The starting design is an 85-residue minibinder that lays its third helix and first strand against a DUF3291 domain-containing protein from Pelomicrobium. The helix brings aromatic side chains to a largely hydrophobic patch, while the strand pairs with a target strand through backbone hydrogen bonds.

Target sequence: MAFVALTRIRLRSSDFLLPFMLHAGRALRFLQHAPGWLMTQTRKTQGLTFWFMSVWEDASAQQAHRGVGGPLIDLRKFRYWCDEIATAEWTQASTEPPSWEEAEERLRSSARLHRVEHPSAAQRAWIISTD

Starting binder: MPSPSSKEQIEDLLSSVAANKASPEQAVEALNAILDQSEDASDDVPEIFFFIYFQFPGDDDDDDDETLTLEKTEDGRLRVRLKRR

Backbone model:
Amino acid sequence: MAFVALTRIRLRSSDFLLPFMLHAGRALRFLQHAPGWLMTQTRKTQGLTFWFMSVWEDASAQQAHRGVGGPLIDLRKFRYWCDEIATAEWTQASTEPPSWEEAEERLRSSARLHRVEHPSAAQRAWIISTD
Amino acid sequence: MPSPSSKEQIEDLLSSVAANKASPEQAVEALNAILDQSEDASDDVPEIFFFIYFQFPGDDDDDDDETLTLEKTEDGRLRVRLKRR
Repeated sequence: MAFVALTRIRLRSSDFLLPFMLHAGRALRFLQHAPGWLMTQTRKTQGLTFWFMSVWEDASAQQAHRGVGGPLIDLRKFRYWCDEIATAEWTQASTEPPSWEEAEERLRSSARLHRVEHPSAAQRAWIISTD
Repeated sequence: MPSPSSKEQIEDLLSSVAANKASPEQAVEALNAILDQSEDASDDVPEIFFFIYFQFPGDDDDDDDETLTLEKTEDGRLRVRLKRR
């Protein structure tokens, strides 16, 4: 069994690209030493949209890493930089990374949207519909 | 003449990528060769990963999709892979 954690974010402006890259690089440096981490895949798509998909040996390993968070992961910064933040998590039998097509479907069907300070119109509509 | 350190090799690689003298595939191969030769280079991998990621086009509307993978192999070593579709 393996646990997959997917994060999709969109930056609201290219002004935040450099601080985002620096913060993300430091987070990956911390992540590479996390017990039970297997891999992280990244993808850029149009509109300053970034996808991060990490595969873990099990959910406990990922939750232990998330629980300690580390000072290098600061959700307040992401809430300010981004106009869209969505995550999805699931368990699978294989340790191979899912395809991006599966990741997109998982996000579409079961995403958790996270509050941001300046939400895009698309995220505002989604948040309203889930209330 | 002494061989360059892994940090010097990494800096030379990043300069080649920035100057468009290395393809994304060549950059990943060179990075993995450096990682195979030096365990010390693994601490620099997150910065290298994101610098390579930033240097390759992915902010235009073309169909150029890139997936960069940072993974731990069965023997505990780090490896970088690039997949384009």

Structures and mutation effects alike come from a prediction model and its rating of the interface, with nothing measured. Each variant is compared with the parent sequence, the best design so far, and all mutations are in the binder.

What does D43Y/L70R do? Predicted affinity falls sharply, and the model cannot place the binder reliably. In the parent sequence, Asp43 only grazes the target, while Leu70, on the pairing strand, rests against target Trp37. A charged arginine may suit that hydrophobic spot poorly, but the two mutations cannot be separated.

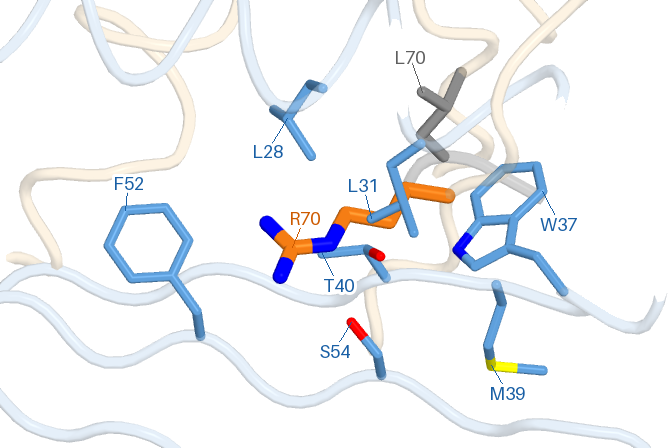
L70R, with the variant laid onto the earlier pose near target Leu28, Trp37 and Phe52; old side chains are gray, new ones orange and target residues blue. These views use one predicted model apiece and draw its polar contacts as dashes; the description keeps to bonds found in a majority of the models.

How does L68H/T69V fare on the same strand? It is far inferior by the score, again with no dependable pose. Binder Leu68 had paired its backbone with target Thr42, and binder Thr69 had touched target Met39 and hydrogen-bonded to Gln41. Valine lacks threonine's hydroxyl, and histidine might unsettle the strand, so either could be responsible.

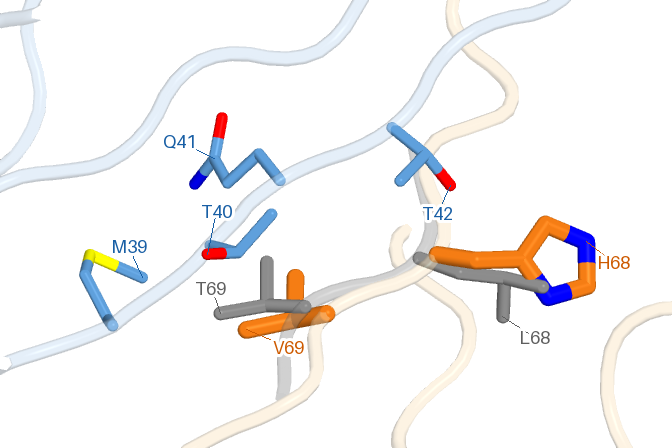
L68H/T69V beside target Met39, Thr40, Gln41 and Thr42.

What about F54W/E71D? The pair is predicted to be harmless but no help, and is not kept. On the helix, the larger ring at 54 adds target Phe20 and Phe50 to its contact with Met21, though binder Pro46 and Phe49 lose some packing. The shorter acid at 71 still reaches target Met39.

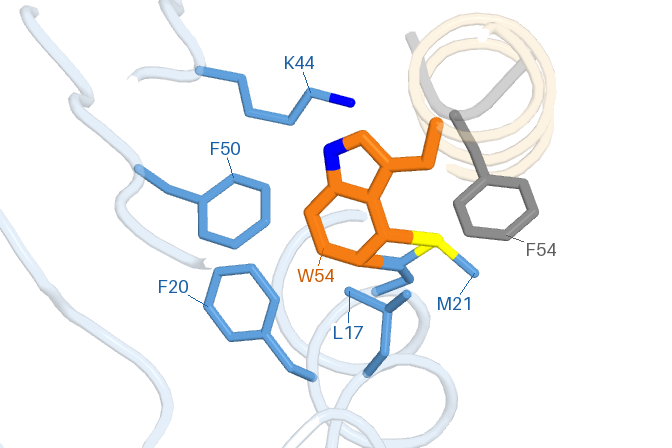
F54W among target Leu17, Phe20, Met21 and Phe50.

What comes of D59P/D65Q? Predicted affinity increases, and this becomes the parent sequence. Loop residue 59, previously without a steady contact, now brushes target Lys44. At the start of the strand, Gln65 trades a salt bridge with target Arg43 for packing against Arg43 and Trp100. Binder Asp60 and Asp62 also engage target Gln46 and Thr45, respectively. Proline may steady the loop, but neither mutation can be credited alone.

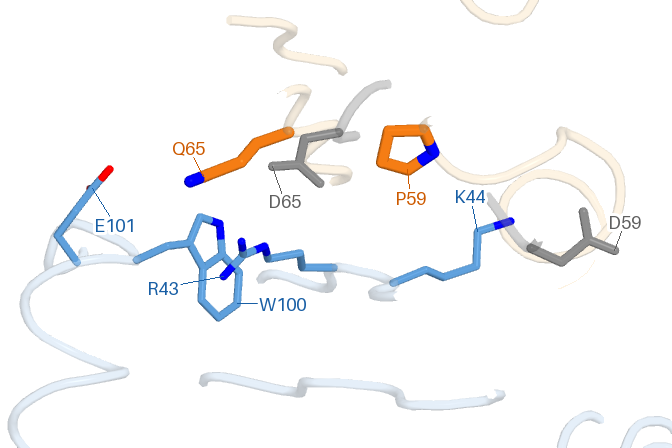
D59P/D65Q near target Arg43, Lys44 and Trp100.

Does E71I matter? Predicted affinity holds steady, so the parent sequence stays. Isoleucine lies against target Met39 just as glutamate did, suggesting that this strand contact does not depend on charge.

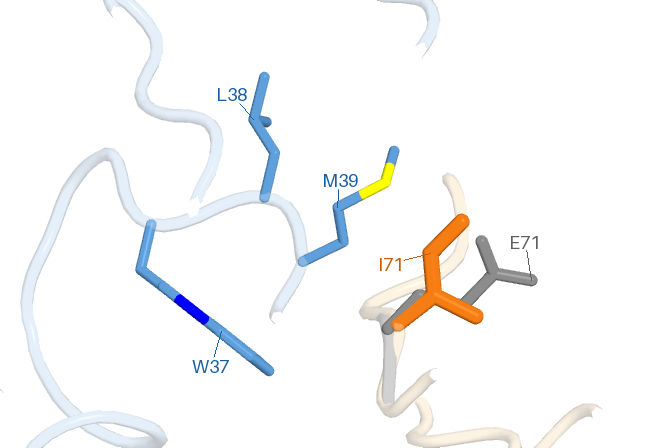
E71I beside target Trp37, Leu38 and Met39.

And R85S, at the binder's C-terminus? It is level by the score and is set aside. Neither arginine nor serine keeps a steady hold on the target.

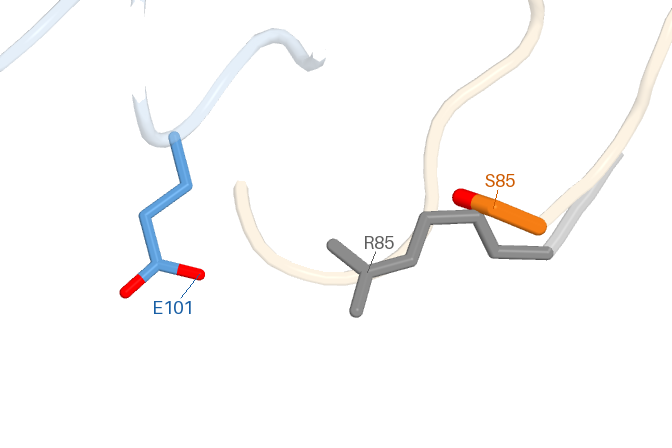
R85S with target Glu101.

What happens with E47W/F54W in the helix? The pair is predicted to be harmful and is dropped. Binder Trp47 lies along target Leu22, Gly25 and Arg26, but the glutamate's salt bridge to Arg29 is gone. Trp54 keeps target Leu17 and Met21 while losing Phe20 and Phe50, which Phe54 reaches in this parent sequence. Since F54W was tolerated in another pairing, the lost bridge is a plausible but unproven cause.

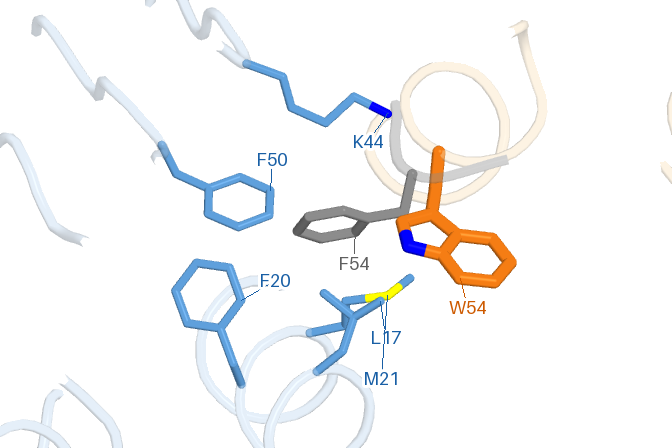
F54W near target Leu17, Phe20, Met21 and Phe50.

How does Y53W compare? It is superior by the score and is carried forward. Binder Tyr53 lay across target Thr42, Arg43, Lys44 and Phe50, with its hydroxyl bonding to the backbone of Arg43 and Lys44. Tryptophan gives up those side-chain bonds, keeps the packing and its own backbone bond to Lys44, and also reaches target Phe52. Broader aromatic coverage seems to be worth more here than the hydroxyl.

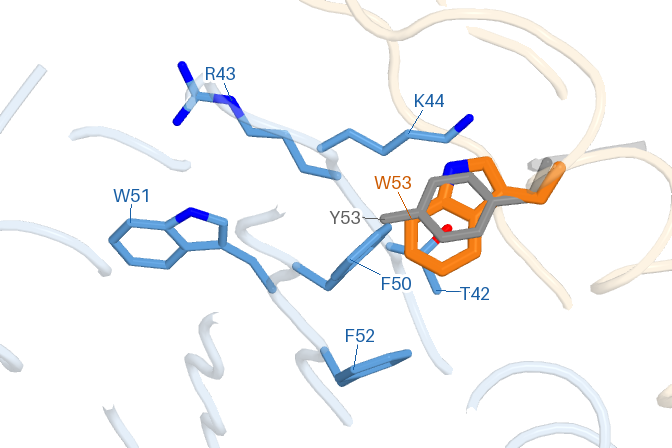
Y53W against target Thr42, Arg43, Lys44, Phe50 and Phe52.

What is the effect of D43P/P57Q? Predicted affinity decreases, and the variant is discarded. Binder Asp43 had a backbone hydrogen bond to target Arg29, whereas proline, which has no amide hydrogen, only skims Arg29 and Gln32. Loop residue Gln57 settles against target Lys44, but binder Trp53 loses its bond to that lysine, and binder Phe49 and Phe50 leave target Thr42. The helix may have shifted.

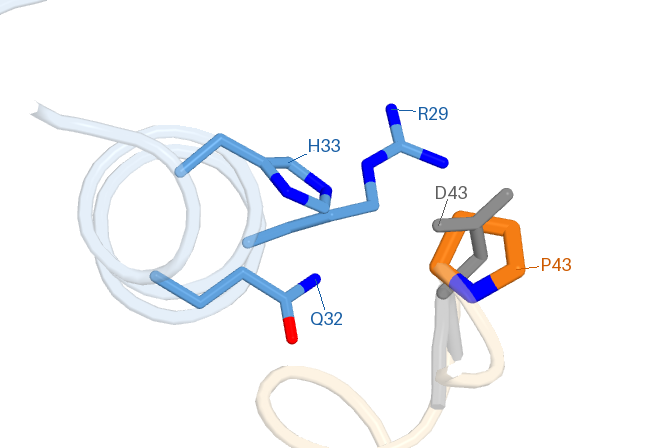
D43P near target Arg29, Gln32 and His33.

Where does W53Y/F56Q land? It is inferior by the score, so the parent sequence stands. Tyr53 regains a bond to the backbone of target Lys44 but misses target Phe50 and Phe52, consistent with the earlier preference for tryptophan. Gln56 preserves the loop's backbone bond to Lys44, while binder Phe54 slips off target Leu17 and Phe20. Both mutations could contribute.

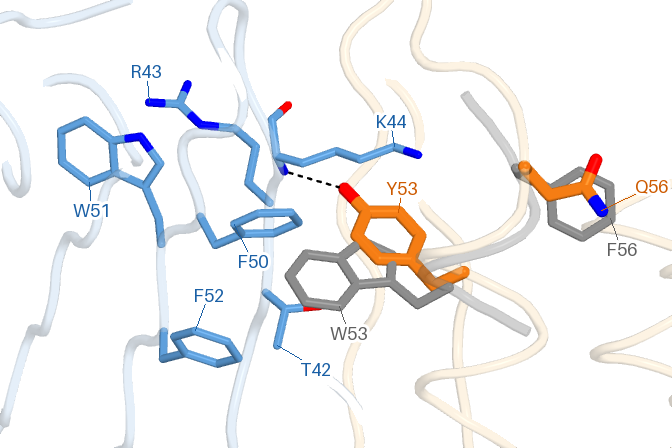
W53Y/F56Q near target Thr42, Arg43, Lys44, Phe50 and Phe52.

What does E66W do to the strand? It is predicted to be neutral and is not adopted. Like glutamate, tryptophan merely grazes target Thr42 and Arg43, now with Lys44 too, and binder Gln65 loses contact with Arg43. The added bulk seems to find nothing to fill.

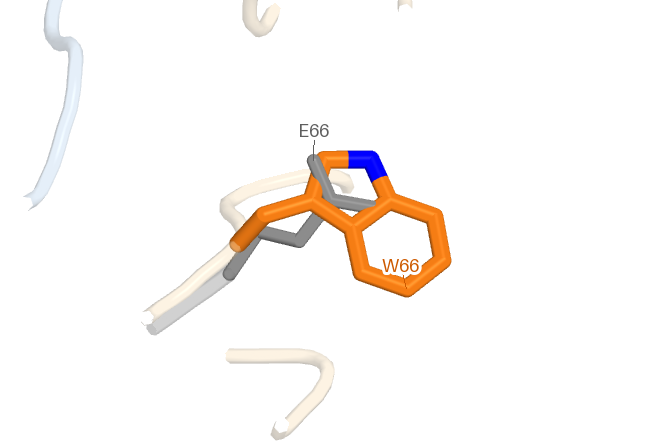
E66W, with no target residue close enough to draw.

How about P57G/L70F? This pair is predicted to be harmful and is left behind. Binder Gly57 gains a backbone bond to target Lys44, and Phe70 adds target Thr42 to leucine's contacts with Leu28 and Trp37. However, binder Asp43 and Asp44 lose their polar links to target Arg29. The bigger ring may nudge the helix, or glycine may loosen the loop.

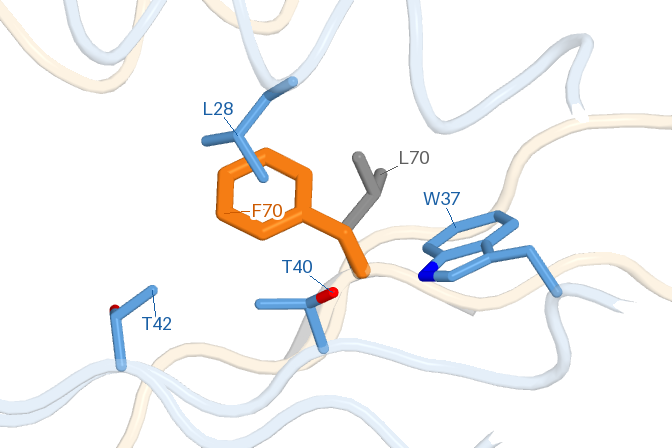
L70F among target Leu28, Trp37, Thr40 and Thr42.

What follows from S42F/E47D in the helix? Predicted affinity rises, making this the new parent sequence. Binder Phe42 hardly meets target Gln32, much like the serine before it. Asp47 gives up contact with target Gly25 but retains the salt bridge to Arg29, and binder Asp43 gains a backbone bond to Gln32. These small shifts do not reveal which mutation helps.

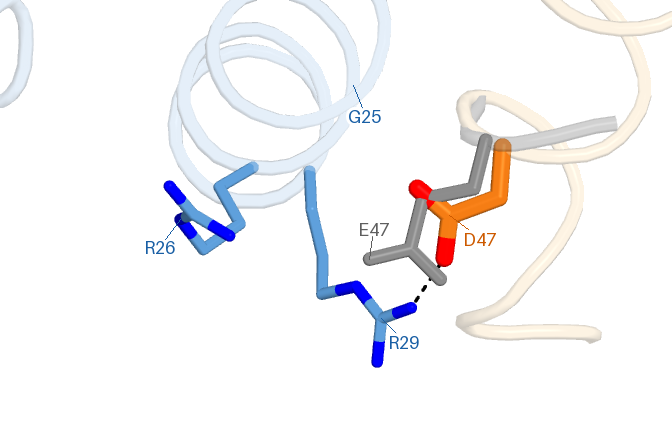
E47D beside target Gly25, Arg26 and Arg29.

Does K83D, on the second strand, make a difference? It is predicted to be helpful and is kept. Neither residue touches the target steadily, so contacts do not explain the gain. A more negative binder might complement the basic residues at the site, but that is conjecture.

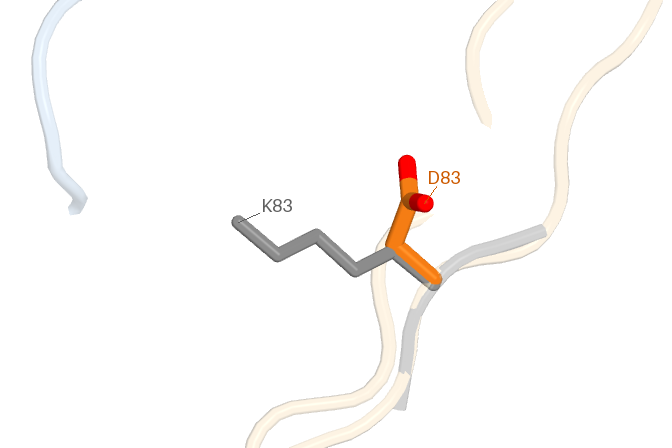
K83D, with no target residue within drawing range.

What does F54V/F56L bring? Predicted affinity drops steeply, and the pair is rejected. Binder Val54 loses target Phe20, while Leu56 keeps the backbone bond to target Lys44. The neighbours suffer too: binder Phe49 leaves target Leu28 and Thr42, and Trp53 leaves target Phe52.

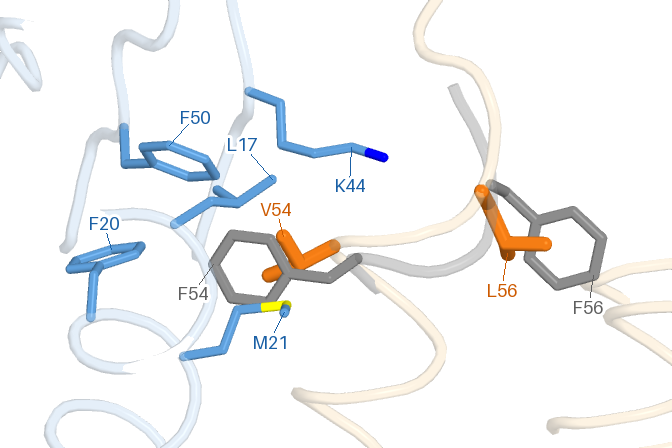
F54V/F56L near target Leu17, Phe20, Met21, Lys44 and Phe50.

What does F54V do alone? It is far inferior by the score and is also dropped. Phenylalanine spanned target Leu17, Phe20, Met21 and Phe50, whereas valine here reaches only Met21. This mutation suffices for a large loss, probably because a small branched side chain underfills the patch and suits a helix less well.

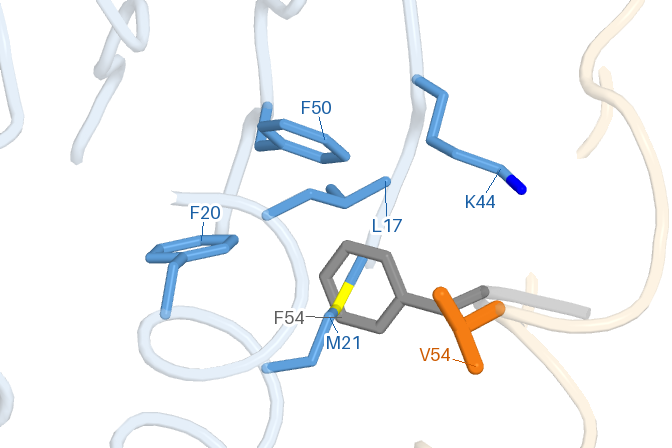
F54V facing target Leu17, Phe20, Met21 and Phe50.

And F56L alone? It is predicted to be harmful, though less so than F54V, and is not retained. The backbone bond to target Lys44 survives, but binder Asp62 loses its contacts with target Arg43, Thr45 and Gln46. The phenyl ring may help by shaping the binder's loop.

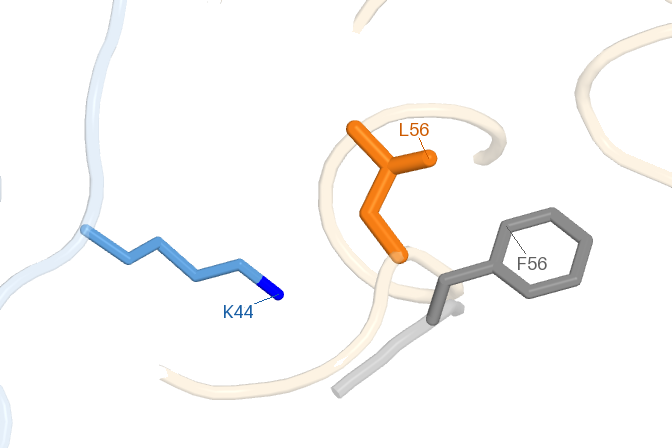
F56L beside target Lys44.

How does K72R perform on the pairing strand? Predicted affinity is essentially unchanged, and lysine stays. Either long, basic side chain lies against target Trp37 and bonds to the backbone of Gln32, with the main chain still paired to target Leu38.

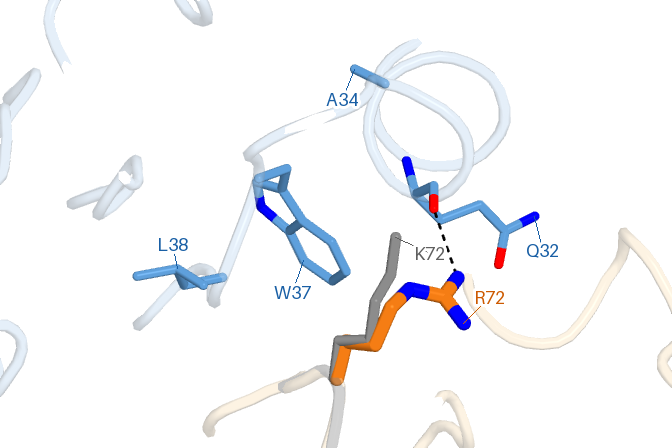
K72R near target Gln32, Ala34, Trp37 and Leu38.

The best design overall carries S42F/E47D/Y53W/D59P/D65Q/K83D. It is far superior to the start by the score, and its interface is confidently predicted.

Final binder: MPSPSSKEQIEDLLSSVAANKASPEQAVEALNAILDQSEDAFDDVPDIFFFIWFQFPGPDDDDDQETLTLEKTEDGRLRVRLDRR

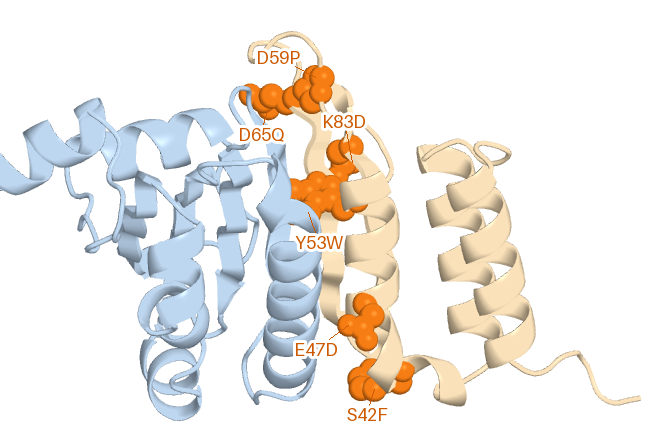
The final complex, with the target pale blue, the binder pale orange and side chains that differ from the start as orange spheres.

For this target, the predictions favor an aromatic helix face. Tryptophan at binder position 53 reaches target Phe50 and Phe52, and a large ring at 54 covers target Leu17, Phe20, Met21 and Phe50. Binder Phe49 and Phe50, never mutated, sit against target Leu28. Acids at binder positions 44 and 47 meet target Arg29.

The predictions also favor preserving the strand pairing through binder Leu68, Leu70 and Lys72, with Thr67 and Thr69 bonding to target Trp100 and Gln41. Phe56 is preferred in the loop, Pro59 and Gln65 help as a pair, and aspartate is preferred to lysine at 83. Binder positions 66, 71, 72 and 85 tolerate the substitutions tried.

The clearest mutations to avoid are F54V and F56L. Replacing binder Asp43, Pro57, Leu68, Thr69 or Leu70, or removing the acid at 47, also calls for caution, although those predicted losses all come from paired mutations.